Designing a nanobody against bacterial methionyl-tRNA formyltransferase

The target is methionyl-tRNA formyltransferase, the bacterial enzyme that formylates the methionine on initiator tRNA. The site lies in the N-terminal part of the chain, where strands, helices and loops present a mix of hydrophobic and charged side chains. All structures and binding changes here are computed rather than measured, reflecting how a structure prediction model rates each variant's interface.

Target sequence: MGSIIIATSQPRNRYLASTISERLASDVRLITRKEELSKELLRELCPDWIFLPHWSYIVPPEIYENFRTVVFHMTDLPFGRGGSPLQNLIVRGFETTQLSAIQCQEGLDTGPIYLKEPLELSGSAEDILRRAARIIEEMIVRIVRESPVPVPQEGEIVEFRRRKPEDSELTGATFPDLKSVYNFIRMLDGEGYPPAFLRLGSFRMEFGNAEMQEGEIRASVRIRRDD

Starting nanobody: QVQLVESGGGLVQAGGSLRLSCVVSGSDFDKSVKGWYRQAPGKQRELVAAISSSGRTYYVDSVKGRFTISKDNAKKTVYLQMNSLKPEDTADYFCNLRSWRKLGEQVWGQGTQVTVSS

A model of the two together, with the target as the first chain:
Amino acid sequence: MGSIIIATSQPRNRYLASTISERLASDVRLITRKEELSKELLRELCPDWIFLPHWSYIVPPEIYENFRTVVFHMTDLPFGRGGSPLQNLIVRGFETTQLSAIQCQEGLDTGPIYLKEPLELSGSAEDILRRAARIIEEMIVRIVRESPVPVPQEGEIVEFRRRKPEDSELTGATFPDLKSVYNFIRMLDGEGYPPAFLRLGSFRMEFGNAEMQEGEIRASVRIRRDD
Amino acid sequence: QVQLVESGGGLVQAGGSLRLSCVVSGSDFDKSVKGWYRQAPGKQRELVAAISSSGRTYYVDSVKGRFTISKDNAKKTVYLQMNSLKPEDTADYFCNLRSWRKLGEQVWGQGTQVTVSS
């Protein structure tokens, strides 16, 4: 019987706390806000593991140096260190990636690797992130049961640049083919991402639910006042 | 009612060793987080070491490598082995149990004095 903290910034991952508790017969505590993950709480609880699926905040050294702290990144590390990994992969034409579970340490996405598992990049960002959550669930179970020794990253380092909300404007991008338009819309089609958009005077057209057919894309659009 | 009784304190020369014991009665020892805290005169009580129900340990930097926390579930006892003692380790040492599920629920022992002479 172990004790586990799951800290996540994304509501889609909150189910992991109850599911992991049941599957591992373990005490699991869910953390969803930055201020909840504190050295004071962790010293009082003394958790066996801290898992941080899609945690949006920097983990301070007093946490990752004293507790086994695992983060998840949607690239074949050391390739693709940095922000906006999903979007950076899709614009590069990737159809699959590796989801890496790593030990948190100093430096962005630099820690030794517990596990890598393949992840299909088909569908919308929301589809992909839900698929990733299921893989993360299995990775957590396996890491807790097997306690693998993490292995240092090896290979060529490639760093990704973090995207900004204005990067979602379609007119700011280049589209060599119809598939690139499809990829741009779908990679931003998920809770928490600024959707792909065009400006229409004082309004904006936001695109989602893109489906690619030969010679055309069908998508839904929401028109909102721009502000 | 839960009671924690510490023992093993005393006077020791710098560089020496002591082993503290804390016997627990009237609680669910197995499910609790066990800790040792200390309080020097005029200072706040501070965590020294903790051990989880599964045996995972935590140490503050000032004692890392010198102190070892351990437990014996059958005897409902938690230990603190203190090696390479320094005068700054002089304090009252307190045993503590904490509930994993309900923060703020904790029980303290009466304490045992450790004095390290130079």

At the start, the nanobody's CDR2 lies against target Arg43, Cys46, Asp48 and Asn66 through Arg68. Its CDR3 packs around target Leu45 and forms salt bridges to Asp27 and Glu44. Each step edits the working design, meaning the best one so far.

1. S52T, in CDR2, is expected to hurt binding. Ser52 rests against target Cys46 and hydrogen-bonds to Asp48, whereas the threonine variant cannot be placed reliably. Threonine keeps the hydroxyl, so its extra methyl group may be what fits poorly.

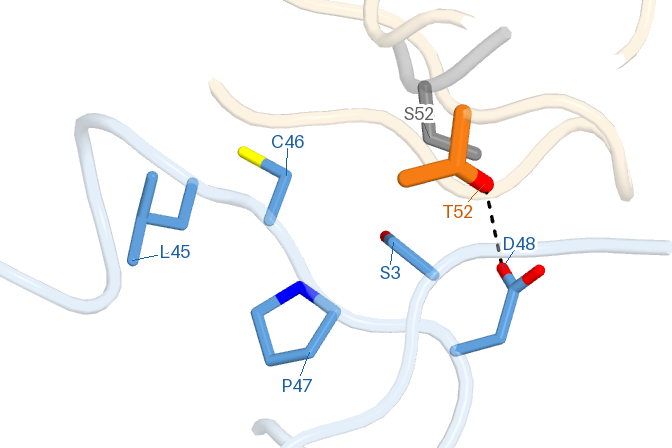
S52T near target Cys46 and Asp48, with the old side chain gray, the new one orange and target residues blue. Only one of the repeated predictions is pictured each time, with dashes for its possible hydrogen bonds; the text follows the consensus of the predictions, so the two can differ.

2. In CDR3, L103F is expected to hurt. Leu103 lies against target Arg29 and Leu45, and with phenylalanine the model finds no dependable binding arrangement. A rigid ring may be harder to accommodate in this version of the loop.

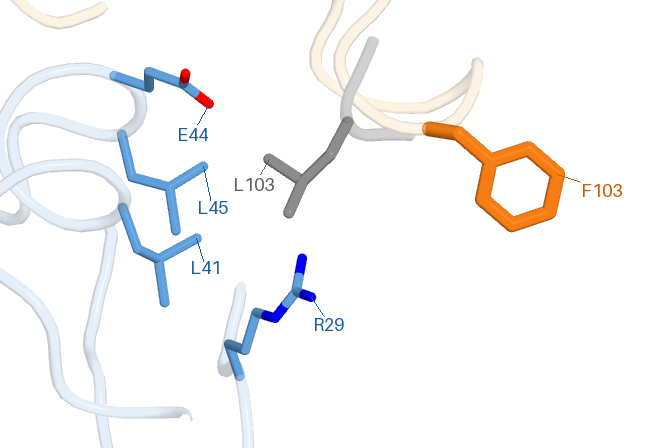
L103F overlaid on the earlier design's pose, beside target Arg29, Leu41, Glu44 and Leu45.

3. Y59W, in CDR2, is also expected to hurt. Tyr59 only grazes target Asn66, and the variant's placement is uncertain. So marginal a contact does not explain the loss.

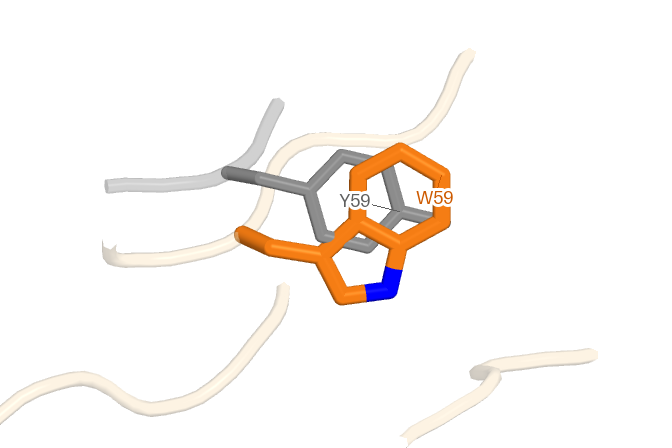
Y59W, with no target residue near enough to be drawn.

4. Next door, Y58K is expected to hurt binding. Tyr58 hydrogen-bonds to target Arg43 and packs against Arg43, Asn66 and Phe67, while the lysine variant yields no trustworthy pose. Lysine probably suffers from losing the ring's flat surface and bringing a positive charge near Arg43.

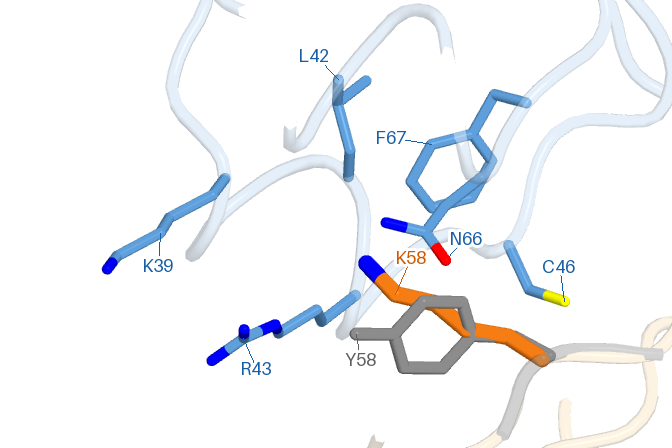
Y58K overlaid on the earlier design's pose, near target Arg43, Asn66 and Phe67.

5. S52D is expected to hurt. The model cannot settle this variant on the target, plausibly because a carboxylate replaces serine's hydrogen bond to target Asp48 with repulsion. Both replacements are also larger than serine, so space beside target Cys46 may be tight. The starting sequence remains the working design.

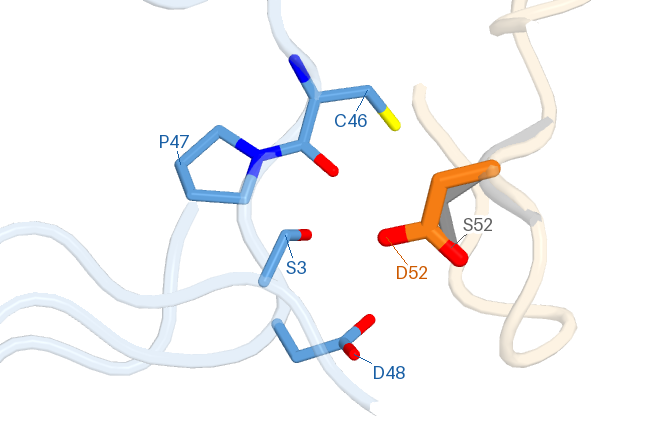
S52D overlaid on the earlier design's pose, near target Cys46, Pro47 and Asp48.

6. S54G, in CDR2, is expected to help, and it is carried forward. Ser54 hydrogen-bonds to target Asp48, and glycine reaches the same partner through its backbone. Glycine's flexibility may let the turn, and with it the nanobody, seat differently. Consistent with that, CDR3 gains contacts: Trp100 meets target Ile4 and makes a backbone hydrogen bond to Arg29, while binder Gly104 makes one to target Glu44.

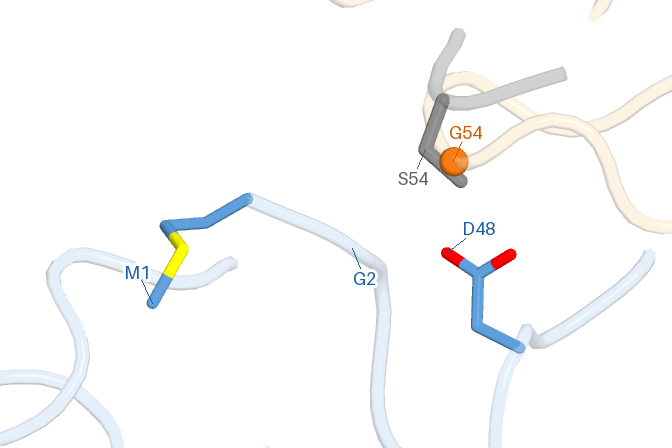
S54G beside target Met1, Gly2 and Asp48.

7. W100F, in CDR3, is expected to help greatly and joins the working design. Tryptophan covers target Ser3, Ile4, Ile5, Asp27, Arg29 and Leu45. Phenylalanine trades the two isoleucines for Val28 and Pro47 and keeps the backbone hydrogen bond to Arg29. Binder Arg101 now makes a backbone bond to that residue too, suggesting that the smaller ring lets the loop lie more snugly along the target strand.

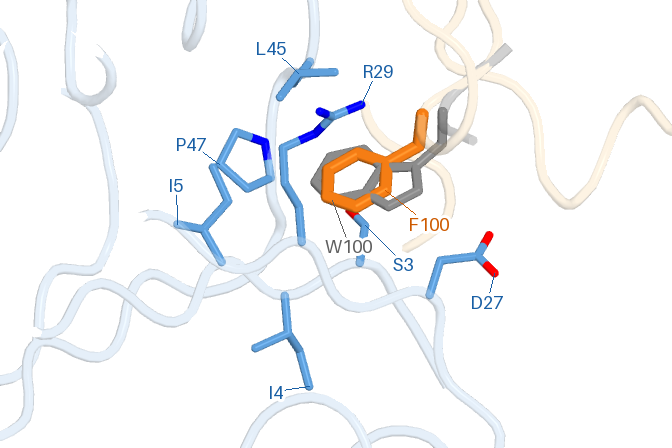
W100F among target Ser3, Asp27, Arg29, Leu45 and Pro47.

8. Back in CDR2, R56K is expected to hurt. Arg56 leans on target Asp48 and Arg68, despite sharing the latter's charge. Lysine keeps that unfavorable pairing but loses the Asp48 contact, which likely accounts for the decline.

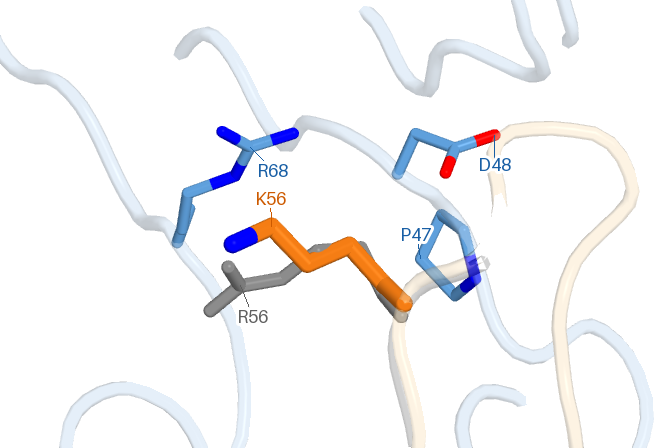
R56K near target Pro47, Asp48 and Arg68.

9. F100N is expected to hurt badly. Phenylalanine spans the target patch from Ser3 and Val28 to Leu45 and Pro47, but the asparagine variant has no reliable placement. A small polar amide presumably cannot replace the ring's broad nonpolar packing.

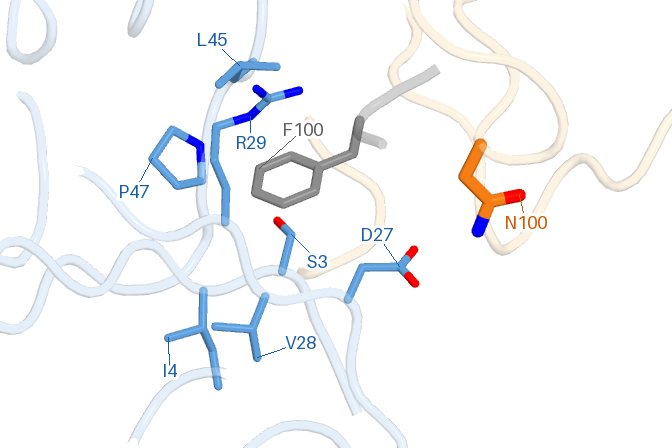
F100N overlaid on the earlier design's pose, among target Ser3, Val28, Leu45 and Pro47.

10. L103V is expected to hurt binding. In the current working design Leu103 rests on target Leu41, while valine merely brushes Arg29. Being one carbon shorter, valine probably lacks the reach to pack against the helix.

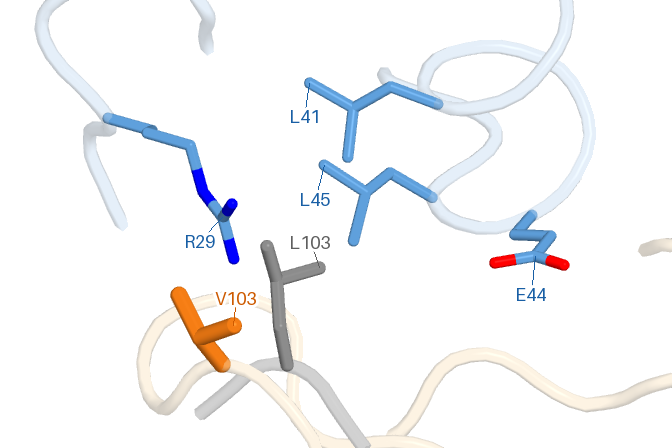
L103V near target Arg29, Leu41, Glu44 and Leu45.

11. R101L, in CDR3, is expected to help and is kept. Both residues lie against target Asp27 and make a backbone hydrogen bond to Arg29, so the contacts do not explain the gain. The arginine's original salt bridge to Asp27 is already absent by this point, which may make its charge dispensable.

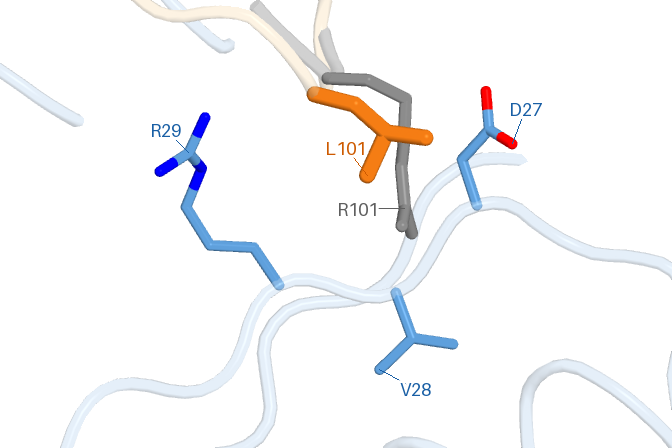
R101L alongside target Asp27, Val28 and Arg29.

12. F100W, which restores the original residue, is expected to hurt severely. Phe100 now touches target Ile4 and Ile5 as well as its partners from step 7, whereas the tryptophan variant cannot be positioned with confidence. Tryptophan does sit on this patch in earlier designs, but both direct comparisons strongly favor phenylalanine, probably for its closer fit.

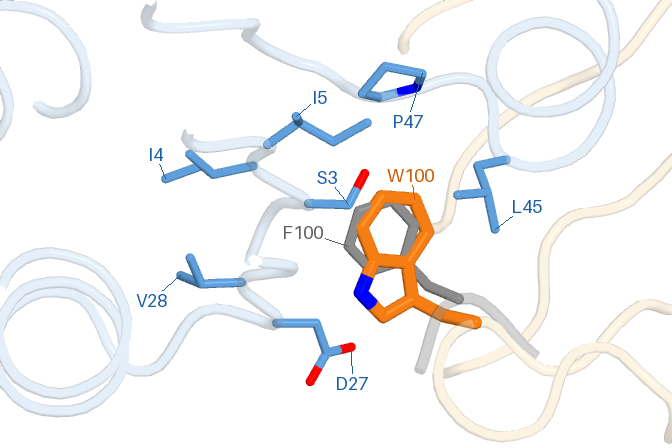
F100W among target Ser3, Ile4, Ile5, Val28 and Leu45.

13. R56W is expected to help, and the working design takes it on. Arginine's packing against target Asp48 and Arg68 gives way to an indole against Phe67 and Arg68. Trp56 hydrogen-bonds to the backbone of target Asn66, and the backbones of binder Gly55 and Trp56 both bond to target Asp48. The gain likely combines these bonds with relief of the repulsion from Arg68, which lysine leaves in place.

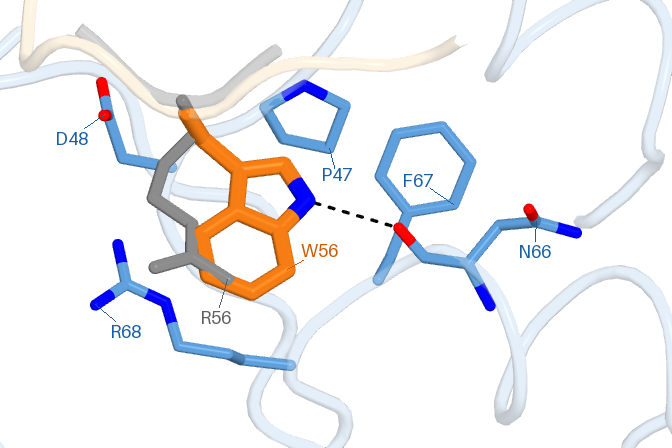
R56W beside target Asp48, Asn66, Phe67 and Arg68.

14. In the same turn, G54V is expected to hurt a great deal. Valine touches target Asp48 but loses glycine's backbone hydrogen bond to it. The bonds from binder Gly55 to target Asp48 and from binder Trp56 to target Asn66 also disappear, and a new one from binder Ser53 to the backbone of target Met1 does not compensate. A branched side chain probably distorts a turn that glycine adopts easily.

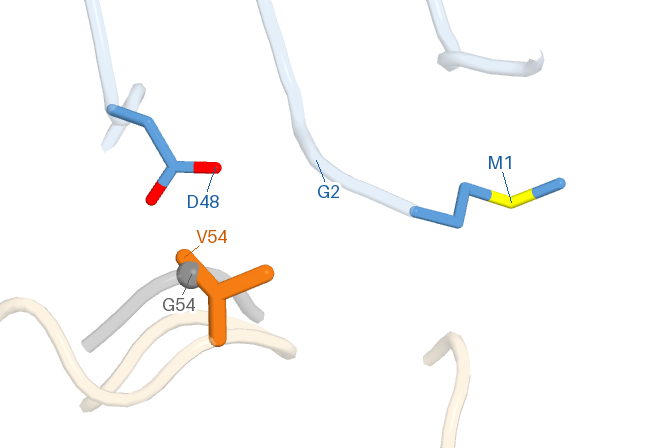
G54V beside target Met1, Gly2 and Asp48.

15. L103F, now in the updated design, is expected to make little difference, so leucine stays. Leu103 contacts target Leu41 and Glu44, whereas phenylalanine lies against Arg29, and binder Phe100 loses touch with target Ile5. This looks like a roughly even trade. The same edit is unfavorable in step 2, suggesting that its effect depends on the surrounding sequence.

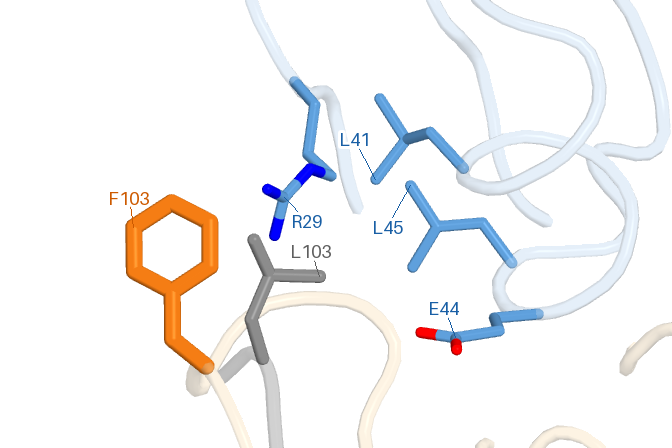
L103F near target Arg29, Leu41, Glu44 and Leu45.

The best design overall is S54G/R56W/W100F/R101L, reached in step 13. It is predicted to bind far better than the start, and its interface is modelled with confidence.

Final nanobody: QVQLVESGGGLVQAGGSLRLSCVVSGSDFDKSVKGWYRQAPGKQRELVAAISSGGWTYYVDSVKGRFTISKDNAKKTVYLQMNSLKPEDTADYFCNLRSFLKLGEQVWGQGTQVTVSS

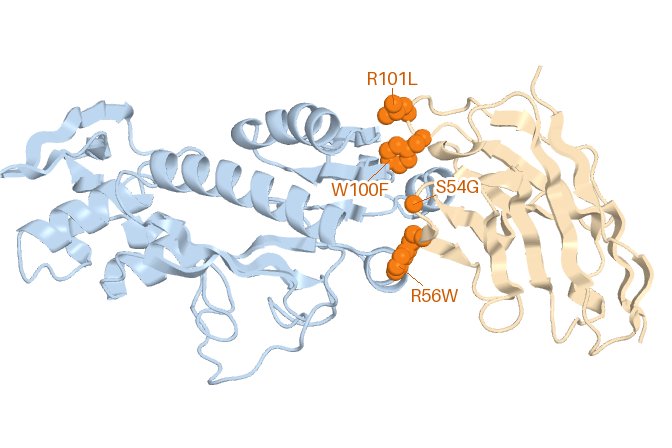
The final complex, with the target pale blue, the nanobody pale orange and side chains that differ from the start as orange spheres.

In CDR3, the predictions favor phenylalanine at position 100, packed between the target's strands and its Leu45 and Pro47. Both the larger tryptophan and the polar asparagine fare much worse. Binder positions 100 and 101 hold target Arg29 through their backbones, with leucine preferred over arginine at 101. Leucine also suits position 103, where valine seems too short and phenylalanine is at best neutral.

In CDR2, the predictions favor a compact turn that surrounds target Asp48 with hydrogen bonds, with serine at 52 and glycine at 54. Beside it, aromatic side chains at 56 and 58 cover target Arg43 and Asn66 through Arg68, and tyrosine is preferred to tryptophan at 59. The binder's Arg98 salt bridge to target Glu44 appears in both the starting and final models, though no step tests it. The main things to avoid are added bulk or negative charge at 52, a branched side chain at 54, and positive charge at 56 or 58, next to the target's arginines.